# Editing a nanobody against a plasmid stabilization system protein from Terriglobia

Target sequence: MKIEFLPRAEGDIIRQFRYYLVEQEAPMTAMRFREAVIESVKHLQPHPPIGSLFPGSIPGLRSWPVKGFEMIRIYYFEAPGCLRVVRVLHGKREVRRILKWEE

Starting nanobody, numbered sequentially: QVQLQESGGGLVQAGGSLRLSCAASGSILRPLDTGWYRQAPGKQRELLASILNPDYTYYADSVKDRFTISRDNAKNTVYLQINSLKPEDTAVYYCNSFGKTKGWTLLDYWGQGTQVTVSS

A model of the two together, with the target as the first chain:
């Protein structure tokens, strides 16, 4: 099964890394964050349905916390032969607005 | 897919200098955020310097005045100039690139490392 990071998910990861590195001046945290995202996605790869279903406009969207950074969640869905990471987002309230979740 | 190859390491006397190179090959769509790391035996890997798009550079305090990171986009190569070397700088030096490339791969790419050994 291939792993694909969609452009907005890539951007999310880069912005969070730069936040830790530049604004927080925390290079160890920045390194650990990127490692944790990759490890967490690899953990999902053999069993994508282990993530919680996230109701909204994207059918089959699931979420999974980044290990060691549990305020940050990976939003993904399974496509034929591929796990697609849609977003990597901090904070519960922003997720509804960003993913156009209807309540 | 992207491959990174470090070079320029070796044995050098204390006070000496080396220029390390990180050459990227493969399906690169745009310049990648690239960092230089090192790992000494028994220690954790540490970030030394990064060159981030568009034009931000980061240096760890431990190397700030001795190391310089630069990029040659025409060669897809990132350099680390390491000056005033001390025995404590002895380590394997790694480059890491991060960003999306063609071919549906992970975002995180590491080289195999180049040994730097500083004798007193």
């Amino acid at each position: 099964m291939k792993i694909e990071f969609l452009p907005r998910a890539e951007g999310d990861i880069i912005r969070q890394f730069r936040y830790y590195l530049v604004e927080q001046e925390a290079p160890m945290t920045a390194m650990r964050f990127r490692e944790a995202v990759i490890e967490s996605v690899k953990h999902l790869q053999p069993h994508p349905p282990i993530g919680s279903l996230f109701p909204g406009s994207i059918p089959g969207l699931r979420s999974w916390p980044v290990k060691g950074f549990e305020m940050i969640r990976i939003y993904y869905f399974e496509a034929p032969g591929c796990l697609r990471v849609v977003r990597v987002l901090h904070g519960k309230r922003e997720v509804r607005r960003i993913l156009k979740w209807e309540e | 897919q992207v491959q990174l190859q470090e070079s320029g390491g070796g044995l050098v006397q204390a006070g000496g200098s080396l220029r390390l190179s990180c050459a990227a090959s493969g399906s690169i769509l745009r310049p990648l955020d690239t960092g230089w790391y090192r790992q000494a035996p028994g220690k954790q890997r540490e970030l030394l310097a990064s060159i981030l798009n568009p034009d931000y550079t980061y240096y760890a305090d431990s190397v700030k005045d001795r190391f310089t990171i630069s990029r040659d986009n025409a060669k897809n190569t990132v350099y680390l100039q390491i000056n005033s070397l001390k025995p404590e700088d002895t380590a394997v030096y790694y480059c890491n690139s991060f960003g999306k490339t063609k071919g549906w791969t992970l975002l995180d790419y590491w080289g195999q490392g180049t040994q730097v050994t500083v004798s007193s």

All structures and binding effects described here are computed predictions, not experimental measurements.

## Trial 1: p.Leu52Ile, p.Phe98Ala

The variant's predicted grip on the target loosens sharply relative to the reference, the best design so far, here the starting nanobody. In the reference, the binder's CDR2 Leu52 rests against target Arg18, and its CDR3 Phe98 covers target Ile13, Ile14 and Arg34. Losing the ring may remove important nonpolar contact, but the variant has no reliable pose to confirm this.

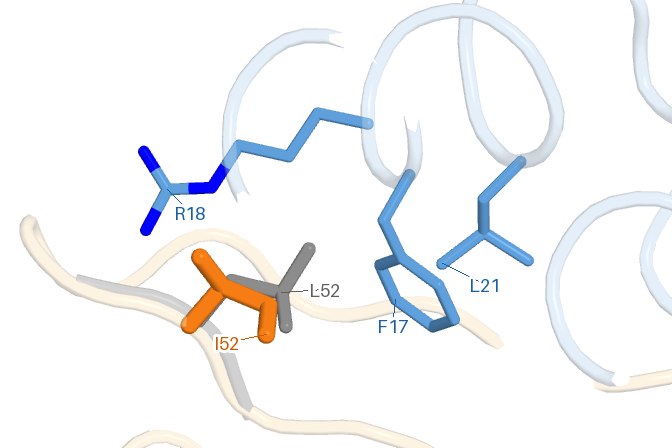
The p.Leu52Ile edit, overlaid on the earlier pose near target Phe17, Arg18 and Leu21, with old side chain gray, new orange and target residues blue. Here and below, any dashes link polar atoms that lie close in one sampled model; the description keeps to bonds found in a majority of the models.

## Trial 2: p.Trp104Gly, p.Asp108Ser

Against the reference, predicted binding is much stronger, and both CDR3 edits carry forward. Trp104 lay against target Glu4, whereas Gly104 forms a backbone-to-backbone hydrogen bond with target Phe5. Shedding the bulky ring plausibly lets the loop approach this strand. Ser108 gives up a salt bridge to target Arg34, but the binder's Asp33 gains contact with that arginine and Phe17.

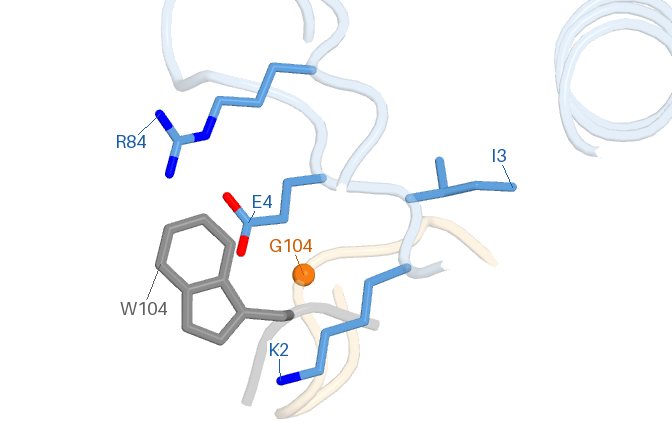
The p.Trp104Gly edit beside target Lys2, Ile3, Glu4 and Arg84.

## Trial 3: p.Phe98Trp, p.Gly103Asn, p.Gly104Ser, p.Leu107Asp

The model leaves the interface about as strong as before, so the reference stays. Trp98 keeps the phenylalanine's contacts and adds a hydrogen bond to the backbone of target Arg34, while Asp107 forms a salt bridge with target Lys42. However, Asn103 and Ser104 make no lasting contact, the backbone bond to target Phe5 disappears, and the pose shifts. Gains and losses may cancel.

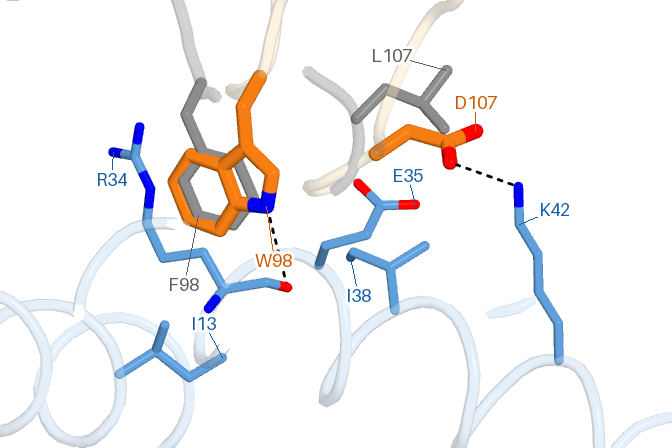
The p.Phe98Trp and p.Leu107Asp edits with target Ile13, Arg34, Ile38 and Lys42.

## Trial 4: p.Tyr58Asp, p.Thr105Ile

With these edits, predicted affinity falls steeply. In the reference, CDR2 Tyr58 leans on target Leu21, and CDR3 Thr105 bonds backbone to backbone with target Ile3. Aspartate is a poor partner for leucine, but without a dependable pose neither edit can be singled out.

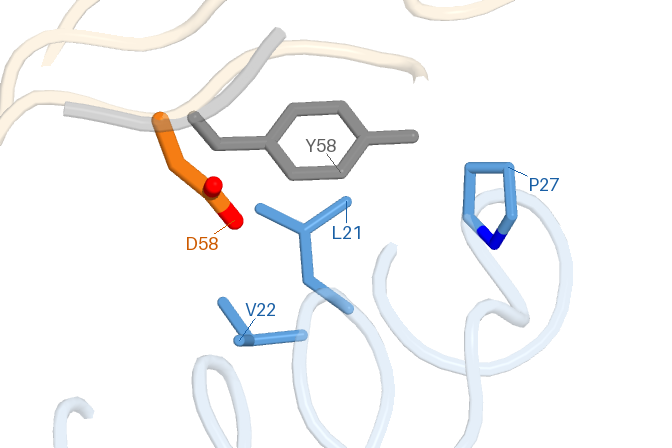
The p.Tyr58Asp edit near target Leu21, Val22 and Pro27.

## Trial 5: p.Asp33Trp, p.Leu52Trp, p.Phe98Ile, p.Gly104His

This variant's modelled bond with the target is far weaker than the reference's. CDR1 Asp33 loses the charge that paired with target Arg34, and a second tryptophan replaces Leu52 against target Phe17, Arg18 and Leu21. Crowding is plausible, and the ring at 98 and the flexible glycine at 104 also go, but no trustworthy pose emerges.

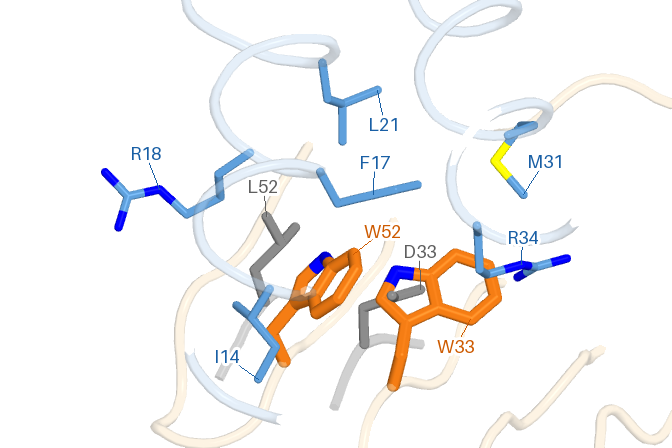
The p.Leu52Trp and p.Asp33Trp edits among target Ile14, Phe17, Arg18, Leu21 and Arg34.

## Trial 6: p.Tyr56Ser, p.Lys100Ile, p.Leu107Glu

The predicted grip tightens, and this variant becomes the reference. Leu107 only grazed target Ile38, whereas Glu107 reaches Lys42 with a complementary charge. Ile100 trades lysine's salt bridge to target Glu10 for nonpolar contact with Phe5 and Glu10. CDR2 Ser56 surrenders most of tyrosine's contact with target Arg18 and Val22, and Gly104 switches its backbone bond to target Ile3. The CDR3 edits offer the likelier explanation, though neither is tested alone.

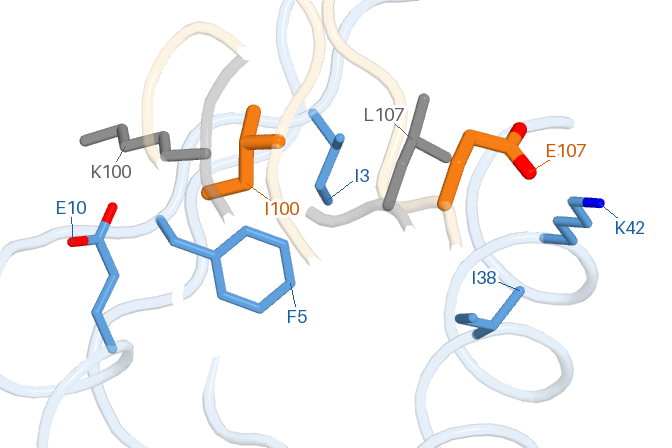
The p.Lys100Ile and p.Leu107Glu edits with target Phe5, Glu10, Ile38 and Lys42.

## Trial 7: p.Arg30Glu, p.Asp33Ala, p.Leu106Phe

Compared with the reference, binding is predicted to be much weaker. CDR1 loses two salt bridges: Glu30 carries the same charge as target Glu10, which Arg30 engaged, and Ala33 cannot pair with target Arg34. CDR3 Phe106 adds target Ile13 to leucine's contacts with Phe5, Val37 and Ile38, evidently without making up the loss.

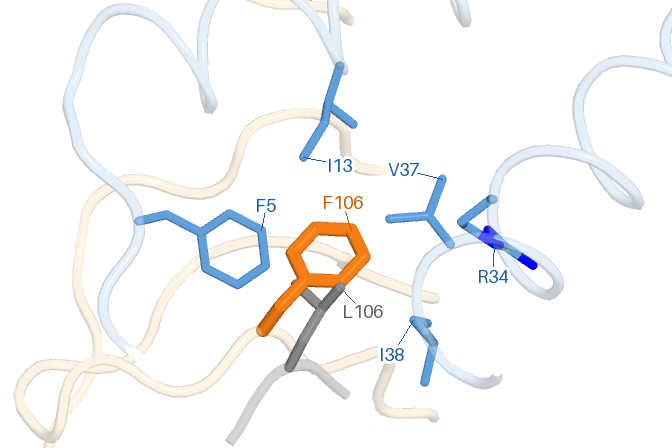
The p.Leu106Phe edit among target Phe5, Ile13, Val37 and Ile38.

## Trial 8: p.Phe98Ile, p.Gly104Arg

The model finds a greatly weakened interface. Ile98 still meets target Arg34 and Ile38 but no longer reaches Ile13. Arg104 merely brushes target Ile3 and Glu4, forfeiting glycine's backbone bond. Either change could be responsible.

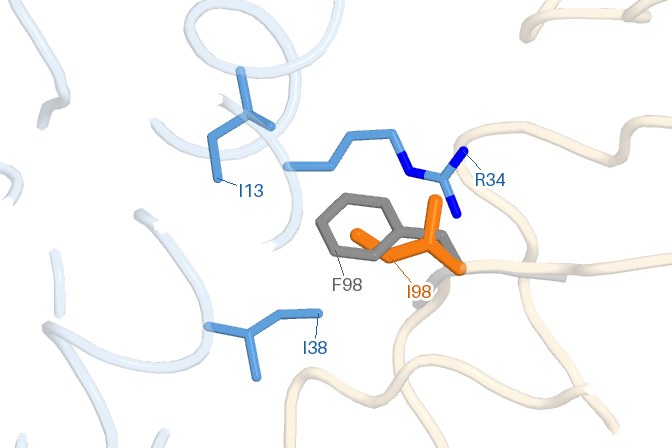
The p.Phe98Ile edit facing target Ile13, Arg34 and Ile38.

## Trial 9: p.Leu52Phe, p.Leu106Phe, p.Glu107Tyr

When these edits enter the binder, expected affinity drops sharply. Phe52 retains leucine's partners, target Ile14, Phe17 and Arg18, and Phe106 again adds Ile13. Tyr107, however, abandons the salt bridge to target Lys42, and Gly104 loses its backbone bond. The extra aromatic surface appears a poor exchange for these polar interactions.

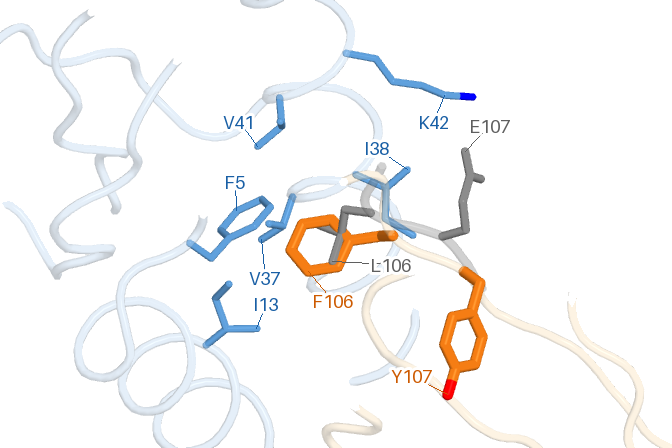
The p.Leu106Phe and p.Glu107Tyr edits near target Phe5, Ile13, Val37, Ile38 and Lys42.

## Trial 10: p.Leu32Met, p.Leu106Glu, p.Glu107Lys, p.Ser108Asn

The computed bond with the target is far weaker than in the reference. Glu106 puts a charge where leucine met a nonpolar patch, and Lys107 would repel target Lys42. CDR1 Leu32, which contacted target Glu10 and Ile14, changes too, as does the lightly engaged Ser108. The model cannot place this variant reliably, so the charge mismatches remain an inferred cause.

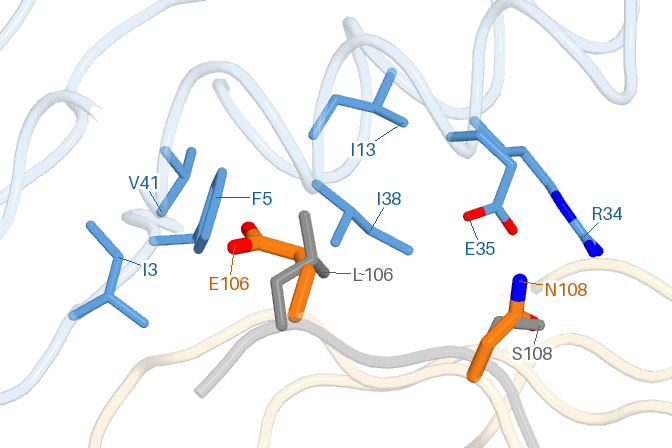
The p.Leu106Glu and p.Ser108Asn edits, overlaid on the earlier pose near target Phe5, Glu35 and Ile38.

## Trial 11: p.Leu52Ile, p.Phe98Ala

The predicted grip neither tightens nor loosens appreciably, and the reference stays. Ile52 exchanges target Ile14 for Leu21, Ala98 retains only target Arg34, and Ser108 gains a hydrogen bond to target Glu35. The same pair was very costly in trial 1. Contacts acquired since then may cushion the loss of the ring.

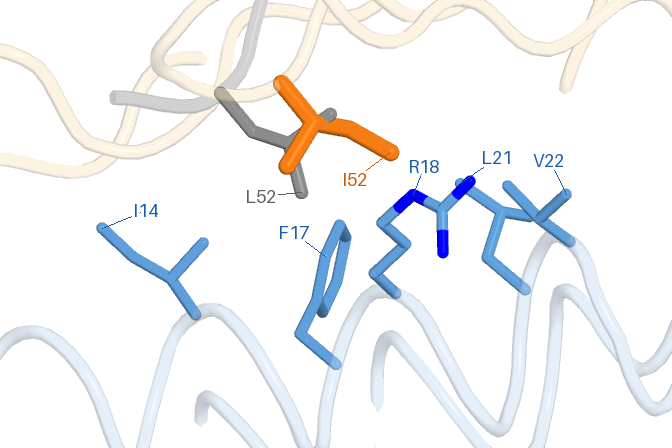
The p.Leu52Ile edit beside target Ile14, Phe17, Arg18 and Leu21.

## Trial 12: p.Arg30Lys, p.Asp33Gln, p.Leu52Arg

Measured against the reference only in the model, this variant is much weaker. Lys30 preserves the salt bridge to target Glu10, but neutral Gln33 loses the one to Arg34. Arg52 keeps only target Ile14 of leucine's partners, and its positive charge probably sits poorly near target Arg18.

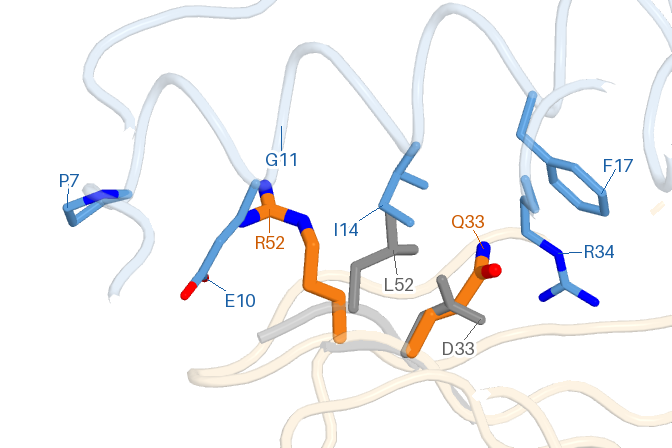
The p.Leu52Arg and p.Asp33Gln edits near target Ile14, Phe17 and Arg34, with the old binder overlaid on the new pose.

## Trial 13: p.Leu52Val, p.Ser56Thr, p.Ile100Asn, p.Gly104Ser

The model leaves binding essentially intact, and the reference is retained. Val52 keeps leucine's partners, and Thr56 settles against target Arg18. Asn100 swaps nonpolar contact for a hydrogen bond to target Glu10, while Ser104 touches target Glu4 instead of bonding to Ile3. These positions seem to tolerate modest exchanges, at least in combination.

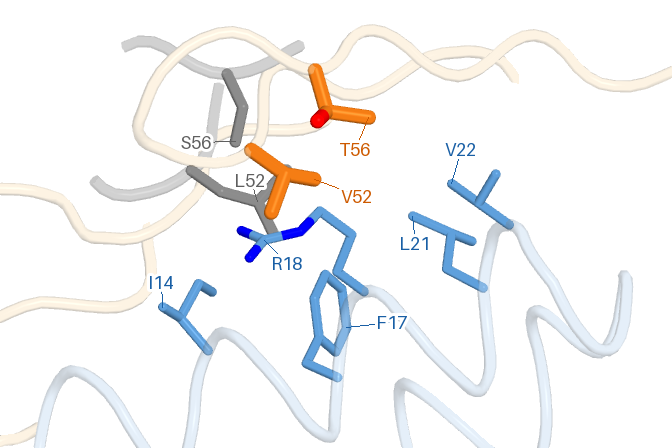
The p.Leu52Val and p.Ser56Thr edits with target Ile14, Phe17, Arg18 and Val22.

## Trial 14: p.Phe98Met, p.Glu107Val, p.Ser108Ala

With these edits, predicted affinity falls. Met98 misses target Ile13, Val107 cannot pair with target Lys42, and Ala108, like serine, makes only glancing contact. The lost salt bridge is a plausible cause, since Ile13 contact also lapsed in trial 11 without a clear penalty.

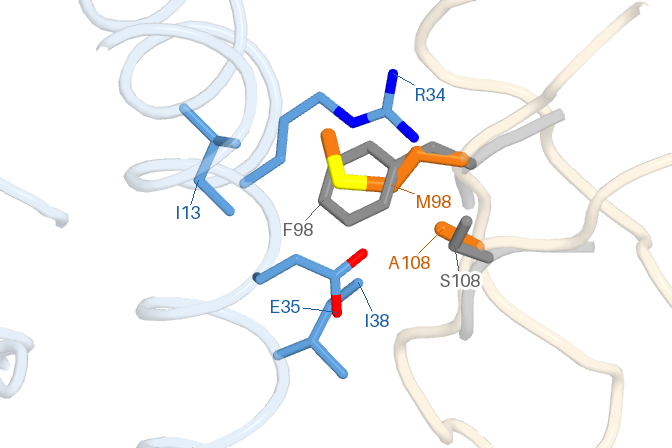
The p.Phe98Met and p.Ser108Ala edits near target Ile13, Arg34, Glu35 and Ile38.

## Trial 15: p.Asp33Gly, p.Asn96Met, p.Gly103Leu, p.Ser108Pro

This variant's predicted bond with the target is far weaker than the reference's. Two polar partners of target Arg34 disappear together: the salt-bridging Asp33 and the hydrogen-bonding CDR3 Asn96. Leu103 and Pro108 replace residues with little target contact but may constrain the loop. No credible pose is available to separate these effects.

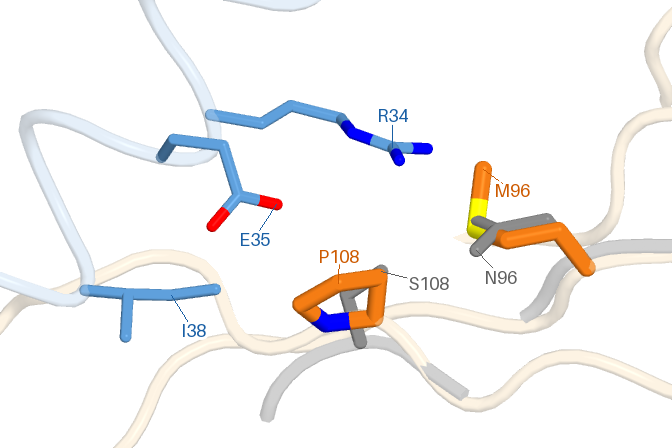
The p.Asn96Met and p.Ser108Pro edits, overlaid on the earlier pose near target Arg34, Glu35 and Ile38.

## Trial 16: p.Leu52Ile, p.Pro54Asp, p.Gly103Asp, p.Thr105Asn

The predicted grip tightens, and this variant becomes the reference. Thr105 only skimmed target Ile3, whereas Asn105 hydrogen-bonds to Gln45. Ile52 holds target Ile14 and Arg18, CDR2 Asp54 makes no steady contact, and Asp103 just brushes target Ile3. The new hydrogen bond may contribute, although it is not isolated, and the gain comes despite losing Gly104's backbone bond.

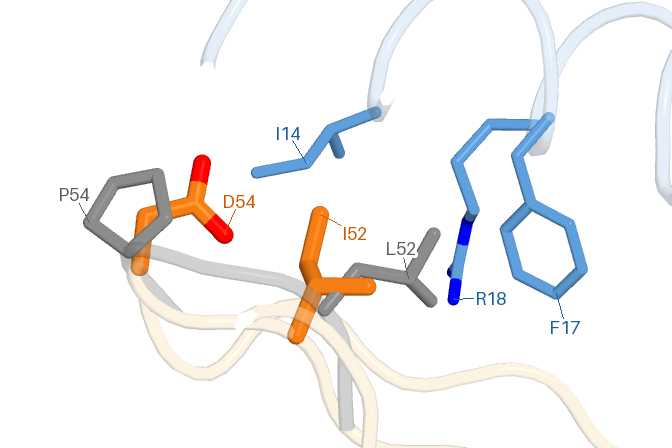
The p.Leu52Ile and p.Pro54Asp edits with target Ile14, Phe17 and Arg18.

## Trial 17: p.Leu29Phe, p.Phe98Ala

Against the reference, predicted binding is much weaker. Neither residue at CDR1 position 29 engages the target steadily, while Ala98 lets go of target Ile13 and Ile38. The pose shifts, and the binder's framework Tyr37 and Leu47 lose target Met31 and Leu21. Given trial 11, the cost may depend on the surrounding sequence or on Phe29 reshaping its loop.

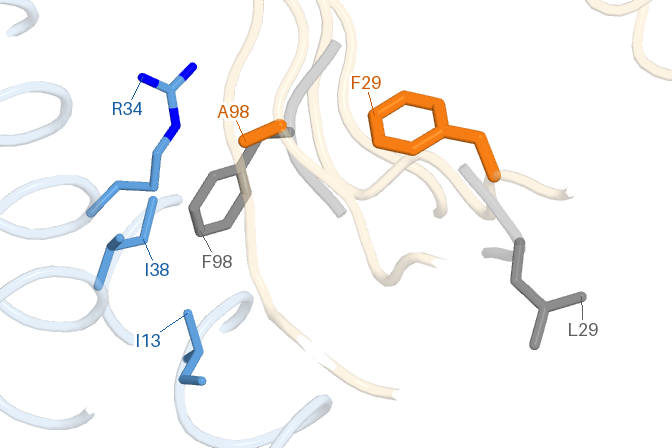
The p.Phe98Ala and p.Leu29Phe edits with target Ile13, Arg34 and Ile38.

## The resulting design

The best design is the trial 16 variant, which also carries the edits of trials 2 and 6 and is predicted to bind far better than the starting nanobody.

Final sequence: QVQLQESGGGLVQAGGSLRLSCAASGSILRPLDTGWYRQAPGKQRELLASIINDDSTYYADSVKDRFTISRDNAKNTVYLQINSLKPEDTAVYYCNSFGITKDGNLESYWGQGTQVTVSS

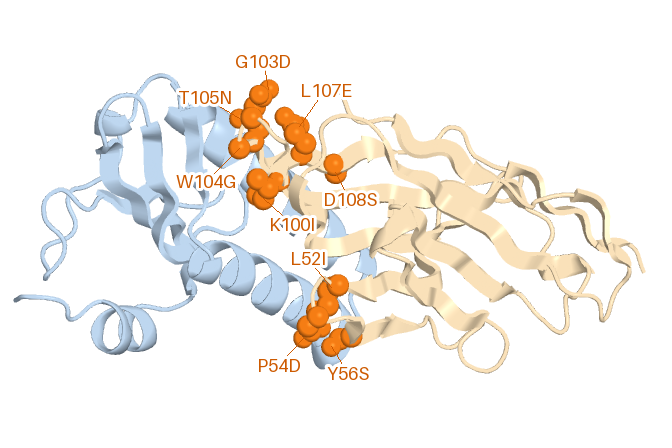
The final complex, target pale blue and binder pale orange, with side chains that differ from the start as orange spheres.

## What the target wants

The predictions favor complementary charges around a nonpolar core, though edits always came in groups, so individual preferences are inferred. The binder's Arg30, Asp33 and Glu107 pair with target Glu10, Arg34 and Lys42. Asn96 also bonds to target Arg34, and Asn105 to Gln45.

In the core, the predictions favor an aromatic residue at binder position 98 against target Ile13, Arg34 and Ile38, although alanine is tolerated once. They also favor leucine at 106 against target Phe5, Val37 and Ile38, a compact aliphatic residue at 52 by target Ile14 and Arg18, and Tyr58 against target Leu21. Glycine or serine suits position 104, beside the target's strand.

The changes to avoid are those that accompany predicted losses: replacing Asp33, reversing the charge at 30, removing the acid at 107, putting phenylalanine or a charge at 106, and placing bulky or positive side chains at 52 or 104.